# Minibinder mutations against a c-type cytochrome

The binder covers a surface of helices and loops, where arginines lie beside a stretch of small and hydrophobic side chains. This surface belongs to an alphaproteobacterial c-type cytochrome linked to methanol metabolism, and the binder meets it mainly with its second and third helices.

Target sequence: MQPDGTTDWATFNGFRRYSGNCLACHGPDGAGSSFGPALMESLKVLTYEQFYEVVVNGKTDVNTATTLKMPALGTDRNVMCYIDDIYAYLKARSDRAIGPGRPAKHDPKPPEAAEAEAACMAD

Starting binder: LHEIYRIIKKLVSENQFDKAIDILHDLLVEYHDLHKKSGGKSEKDKAIIFFLTKLFQYVVQKEILMD

Co-folded model of the target and the binder:
């Protein structure tokens, strides 16, 4: 986060990809909903690797037949090609480095990000 | 809800994704708060949340296609 409130590309794109892929269950701003936990709170204790493992493999409560489930998303390229961006956004929310809502200002998309995106989506 | 839908569609057609998202974000925060205060039992607020969430996803996808 820049002092003037400008977000880096990864964090801004993470907002968009979170909104398209995660918000339906985890609520606006990573703040949770009746359908899924607040990821901005979860990332205060989860490492990146733990976050990554849950996204890839999903999560189910072990003791009930009616548990809410995080689906395994490891084969969804719309998630996996942007998982680092999604993590960057949610971590920034967790650290309170960015406020709620759409980031007002962001860095332009760097060429490296476009190249990495094209390579990931093609394979 | 028809009024919100029309406003959002117009903003998207004008490439004003930031304004569309701002409107939907504020509404989603409001209705999630109302639903939480009902103890998760307001089916009316739940239905509004689902409608607004789908519309939010639509706007975000349209912006992404403009990259």
């Amino acid at each position: 986060m820049q002092p003037d409130g400008t977000t880096d590309w990864a964090t801004f794109n993470g907002f968009r990809r979170y909104s398209g892929n995660c918000l339906a269950c985890h609520g606006p701003d990573g703040a949770g909903s009746s359908f899924g936990p607040a990821l901005m709170e979860s990332l205060k204790v989860l490492t990146y690797e733990q976050f990554y493992e849950v996204v890839v493999n999903g999560k189910t409560d072990v003791n009930t037949a009616t548990t809410l489930k995080m689906p395994a998303l490891g084969t969804d390229r719309n998630v996996m090609c942007y998982i680092d961006d999604i993590y960057a956004y949610l971590k920034a929310r967790s650290d309170r480095a960015i406020g709620p809502g759409r980031p007002a200002k962001h860095d332009p998309k760097p060429p490296e990000a476009a190249e990495a995106e094209a390579a990931c989506m093609a394979d | 809800l028809h009024e919100i839908y029309r406003i959002i569609k117009k903003l998207v057609s004008e490439n004003q994704f930031d304004k569309a998202i701002d409107i939907l974000h504020d509404l989603l925060v409001e209705y999630h708060d109302l639903h939480k205060k009902s103890g998760g039992k307001s089916e009316k607020d739940k239905a509004i949340i689902f409608f607004l969430t789908k519309l939010f996803q639509y706007v975000v996808q349209k912006e992404i296609l403009m990259d």

All structures and binding outcomes here are computed predictions, not measurements. Each trial modifies the current lead, initially the starting binder, and is compared with it. Residues belong to the binder unless labelled as the target's.

## p.Phe50Lys and p.Glu63Val

Together, p.Phe50Lys and p.Glu63Val have a neutral predicted effect and are not kept. Neither side chain at position 50 in helix 3 makes steady contact. Val63 loses the glutamate's salt bridge to target Arg102, but Asp18 and Asp22 now pair with that arginine, which may compensate.

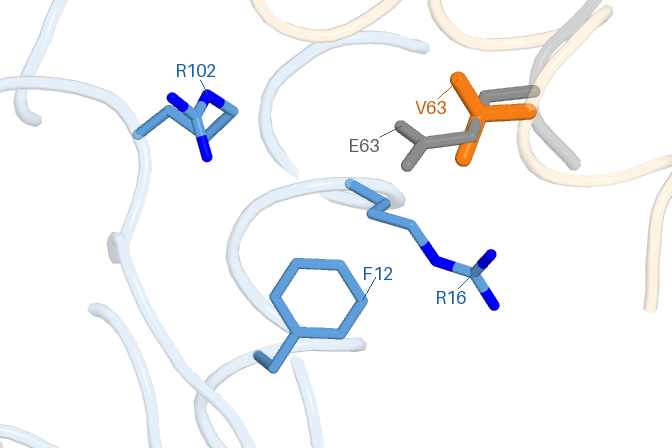
p.Glu63Val near target Phe12, Arg16 and Arg102, with the old side chain gray, the new orange and target residues blue. Dashes in these pictures mark polar contacts in a single prediction; some don't hold up in repeat predictions, and the text doesn't count them.

## p.His32Gln

The p.His32Gln variant outperforms the starting binder in silico and becomes the current lead. In helix 2, histidine rests against target Pro28 and Ser33, whereas glutamine retains only Pro28. Phe56 gains target Phe15, while His35 and Lys46 lose contacts. The benefit belongs to this mutation, but the contacts do not readily explain it.

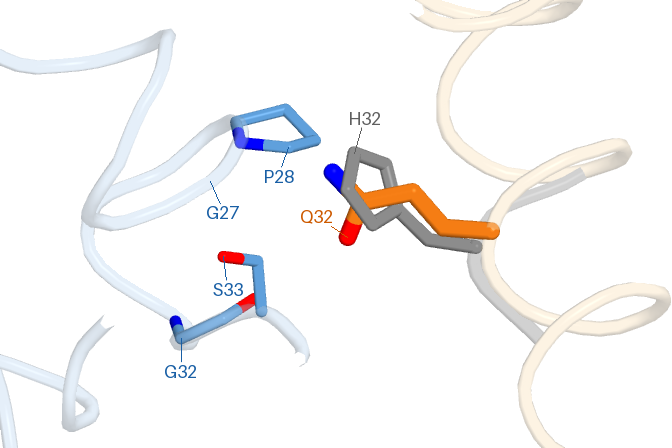
p.His32Gln beside target Pro28, Gly32 and Ser33.

## p.His25Phe and p.Val60Gln

For p.His25Phe with p.Val60Gln, the predicted effect is strongly negative, and both are dropped. His25 in helix 2 hydrogen-bonds to target Asp29 and the backbone of target Gly101. Phenylalanine finds hydrophobic neighbours but cannot form those bonds, a plausible cost. Gln60 adds a backbone hydrogen bond at target Arg16, and the binder shifts position.

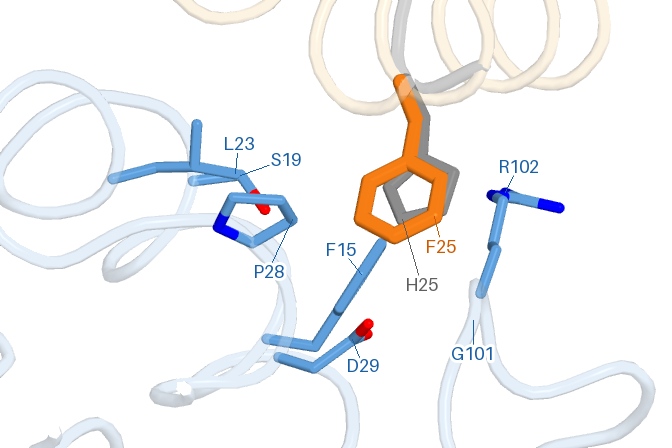
p.His25Phe near target Phe15, Asp29 and Gly101, with the old binder overlaid on the new pose.

## p.Asp22Glu and p.Ile64Asp

The combination of p.Asp22Glu and p.Ile64Asp greatly underperforms in silico and is discarded. Residue 22 only grazes target Arg102 either way. Asp64 trades packing against target Arg16 and Arg17 for salt bridges to both and to target Lys109, but lies near target Glu117. Charge repulsion and the cost of shedding water may outweigh those bridges.

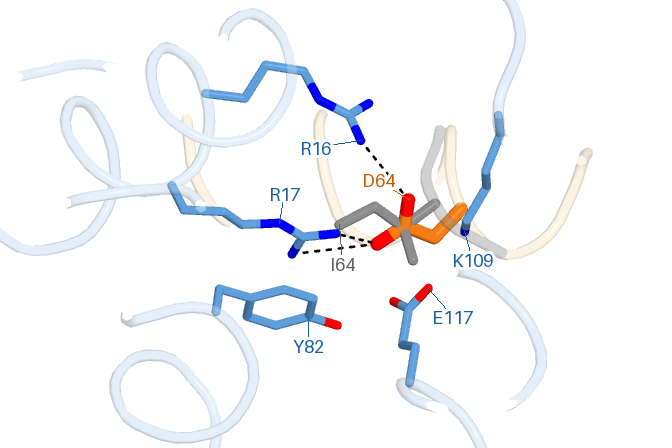
p.Ile64Asp among target Arg16, Arg17, Lys109 and Glu117, with the old binder overlaid on the new pose.

## p.Gln32Asn and p.Val60Thr

Introducing p.Gln32Asn and p.Val60Thr leaves the prediction about level, so the current lead stands. Asn32 keeps target Pro28 and adds target Ser33 and a backbone hydrogen bond to target Gly32. Thr60, like valine, lies against target Arg16, though Ile64 loses that contact. The added hydrogen bonding brings no net benefit.

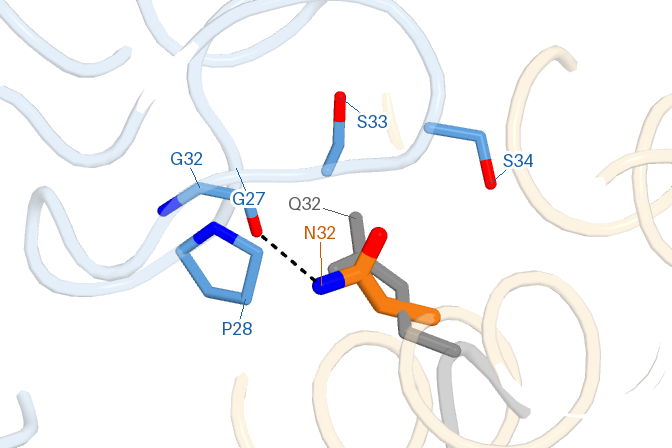
p.Gln32Asn beside target Pro28, Gly32 and Ser33.

## p.Leu28Val and p.Ile64Val

With p.Leu28Val and p.Ile64Val, the design roughly matches the current lead in silico, and neither is retained. Val28 settles against target Pro28, which leucine only brushes. Val64 preserves contact with target Arg16 and Arg17, suggesting that isoleucine's extra carbon is dispensable.

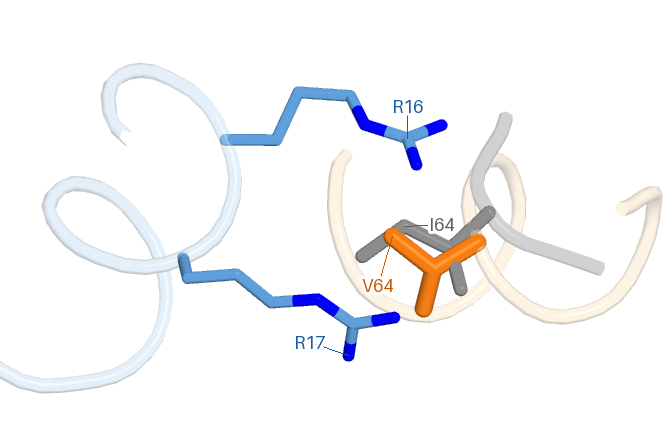
p.Ile64Val next to target Arg16 and Arg17.

## p.His35Tyr and p.Phe56Leu

The predicted effect of p.His35Tyr with p.Phe56Leu is positive, and both carry forward. His35 in helix 2 scarcely reaches target Ser34, while the larger tyrosine lies against target Ser34 and Phe35. Leu56 in helix 3 keeps target Ser19 and Leu23 but gives up target Phe15, and Gln32 gains a backbone hydrogen bond to target Gly32. Better loop coverage may explain the gain, though neither mutation is tested alone.

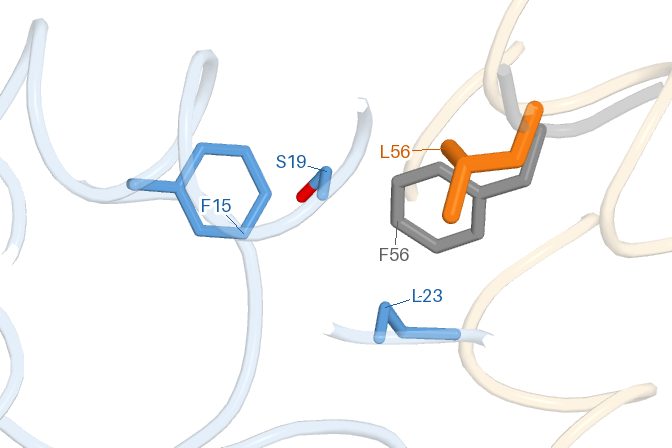
p.Phe56Leu near target Phe15, Ser19 and Leu23.

## p.Ile64Leu and p.Asp67Leu

Pairing p.Ile64Leu with p.Asp67Leu has a large negative predicted effect, so neither stays. Leu64 still meets target Arg16 and Arg17. At the binder's C-terminus, Leu67 loses the aspartate's salt bridges to target Arg16 and Lys109. Removing an acid from this basic patch seems the likelier cause.

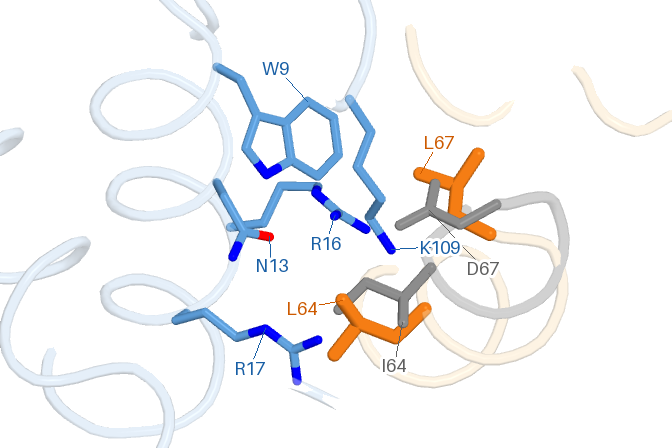
p.Ile64Leu and p.Asp67Leu near target Trp9, Arg16, Arg17 and Lys109.

## p.Thr53Ile and p.Ile64Ser

A design carrying p.Thr53Ile and p.Ile64Ser outperforms the current lead in silico and replaces it. Thr53 in helix 3 touches target Ala24, and isoleucine also reaches target Leu23, suiting this nonpolar patch. Ser64 largely withdraws from target Arg16 and Arg17, while Glu63 gains a salt bridge to the former and Phe50 meets target Phe35. Either mutation could be responsible.

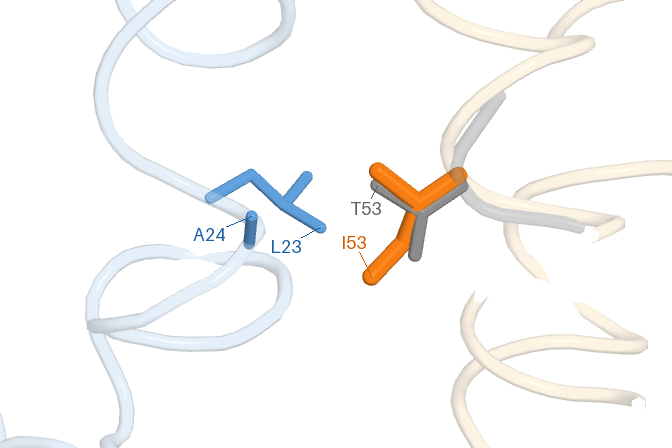
p.Thr53Ile beside target Leu23 and Ala24.

## p.Ile21Val and p.Val29Thr

Little changes in silico with p.Ile21Val and p.Val29Thr, which are set aside. Val21 maintains isoleucine's contacts with target Phe15 and Arg102, while Thr29 loosens contact with target Pro28. Helix 2 appears to tolerate these modest changes.

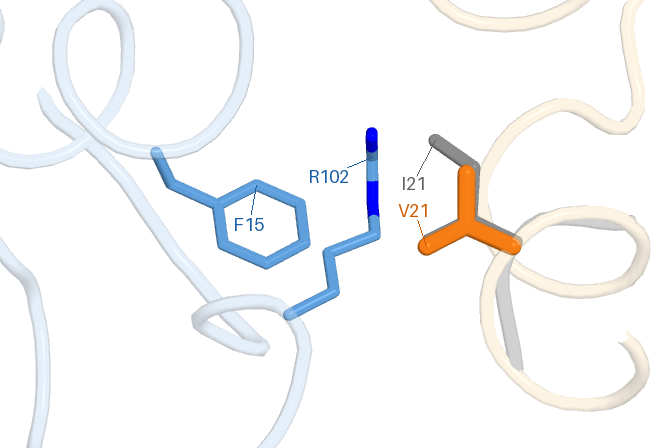
p.Ile21Val next to target Phe15 and Arg102.

## p.Asn15Asp and p.Glu63Val

Combined, p.Asn15Asp and p.Glu63Val underperform by a wide margin in silico and are dropped. Loop residue 15 has no stable target contact in either form. Val63 forfeits salt bridges to target Arg16 and Arg102, and Tyr35, Phe50 and Ile53 lose some packing. Glu63 may matter more than in the first trial because it now bridges both arginines, although the accompanying mutation also differs.

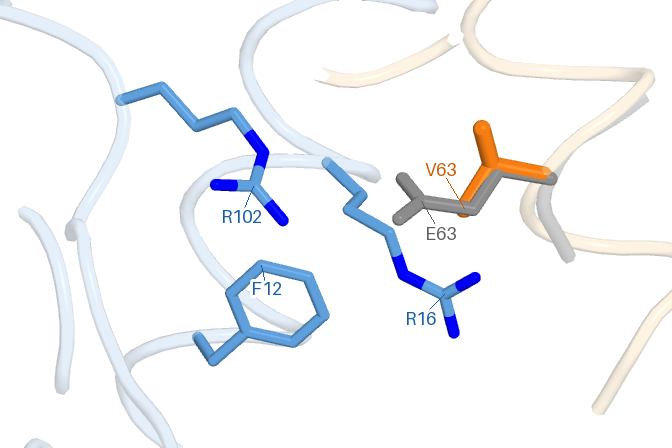
p.Glu63Val near target Phe12, Arg16 and Arg102.

## p.Ile21Leu and p.Asp67His

The mutations p.Ile21Leu and p.Asp67His have a strongly negative predicted effect and are not kept. The variant cannot be placed reliably on the target, so its contacts are unknown. In the current lead, Ile21 meets target Phe15 and Arg102, and Asp67 pairs with target Arg16 and Lys109. A mostly neutral histidine would probably not sustain those salt bridges.

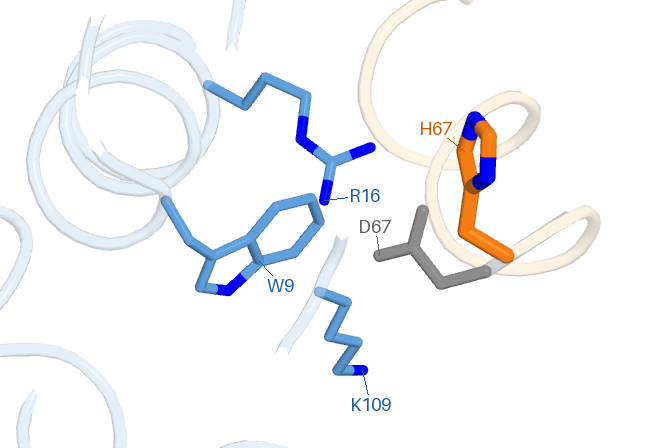
p.Asp67His near target Trp9, Arg16 and Lys109, with the variant overlaid on the earlier pose.

## p.Val29Tyr and p.Asp67Gly

With p.Val29Tyr and p.Asp67Gly, the binder heavily underperforms in silico, leaving the current lead in place. Tyr29 keeps valine's contact with target Pro28 and adds hydrogen bonds to its backbone and to target Asp29, while His25 loses packing on target Asp29 and Gly101. Gly67 loses the terminal salt bridges. Either disturbance could outweigh the new bonds.

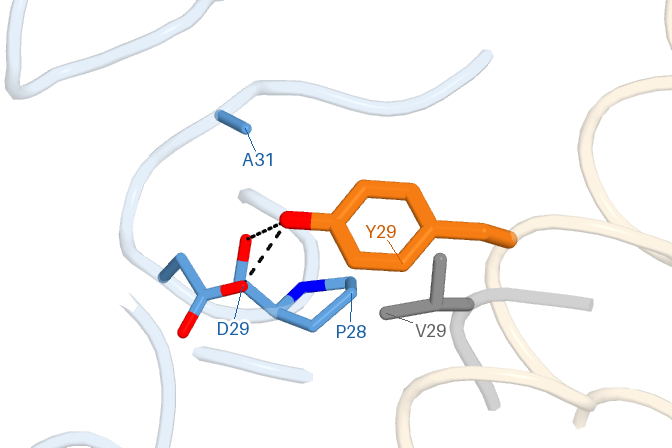
p.Val29Tyr beside target Pro28, Asp29 and Ala31.

## p.Ile53Leu and p.Gln57Val

For p.Ile53Leu plus p.Gln57Val, the predicted effect is negative, and neither is adopted. Leu53 keeps target Ala24 but loses target Leu23, which Leu56 picks up, and Phe50 leaves target Phe35. Val57, like glutamine, touches target Gly20. Isoleucine's branching may fit better, though its role is not isolated.

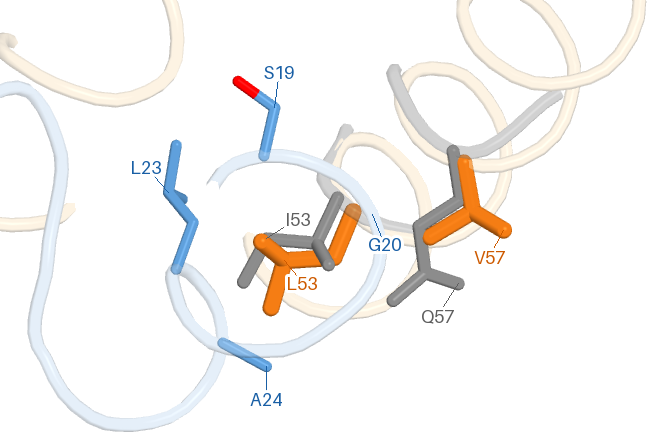
p.Ile53Leu and p.Gln57Val along target Ser19, Gly20, Leu23 and Ala24.

## p.Gln32Asp and p.Glu63Ser

In silico, p.Gln32Asp with p.Glu63Ser sharply underperforms and is discarded. Asp32 retains target Ser33 but loses target Pro28 and the hydrogen bond to target Gly32. Ser63, short and uncharged, bridges neither target arginine. Both losses may contribute.

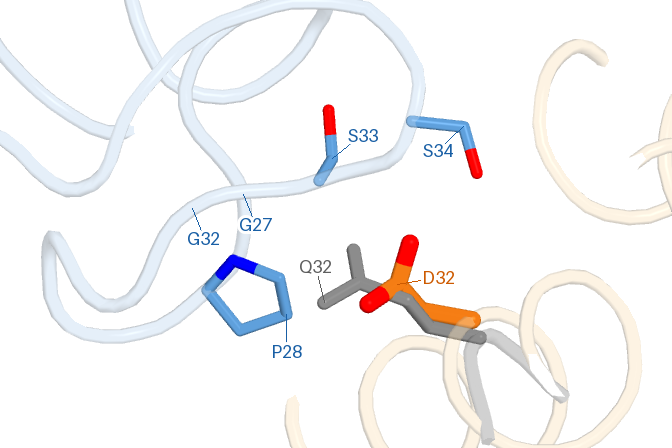
p.Gln32Asp beside target Pro28, Gly32 and Ser33.

## p.Ile21Asn and p.Glu63Gln

Applying p.Ile21Asn and p.Glu63Gln gives a large negative predicted effect, so the current lead remains. Asn21 still contacts target Phe15 and Arg102 but puts a polar group against the aromatic ring. Gln63 has glutamate's size yet loses its salt bridges, suggesting that charge matters. Asp18 and Asp22 pair with target Arg102 without rescuing the design.

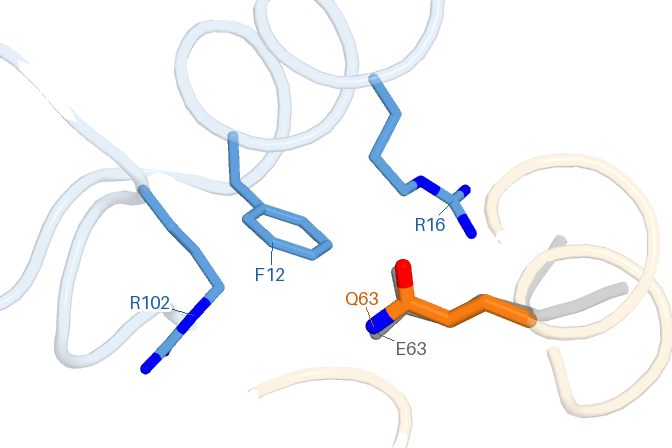
p.Glu63Gln near target Phe12, Arg16 and Arg102.

## The resulting design

The best design carries p.His32Gln, p.His35Tyr, p.Thr53Ile, p.Phe56Leu and p.Ile64Ser. It far outperforms the starting binder in silico, and its interface is predicted with confidence.

Final sequence: LHEIYRIIKKLVSENQFDKAIDILHDLLVEYQDLYKKSGGKSEKDKAIIFFLIKLLQYVVQKESLMD

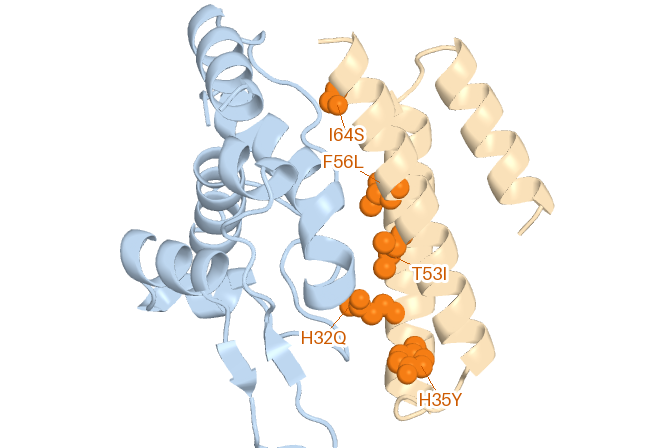
The final complex, with the target pale blue, the binder pale orange and mutated side chains as orange spheres.

## What this target wants from a binder

The predictions favor acids at binder positions 63 and 67, facing target Arg16, Arg102 and Lys109. Along helix 2, they favor a branched hydrophobic residue at 21, hydrogen-bonding histidine at 25, a compact residue at 29, a neutral amide at 32 and tyrosine at 35. On helix 3, they favor Ile53 and Leu56 over the target helix bearing Ser19, Leu23 and Ala24. Position 60 accepts valine or threonine, and 64 can be as small as serine.

Most of these preferences are inferred from paired mutations. With that caveat, the predictions argue against removing either acid, placing aspartate at 32 or 64, or introducing phenylalanine at 25 or tyrosine at 29, even where new contacts appear.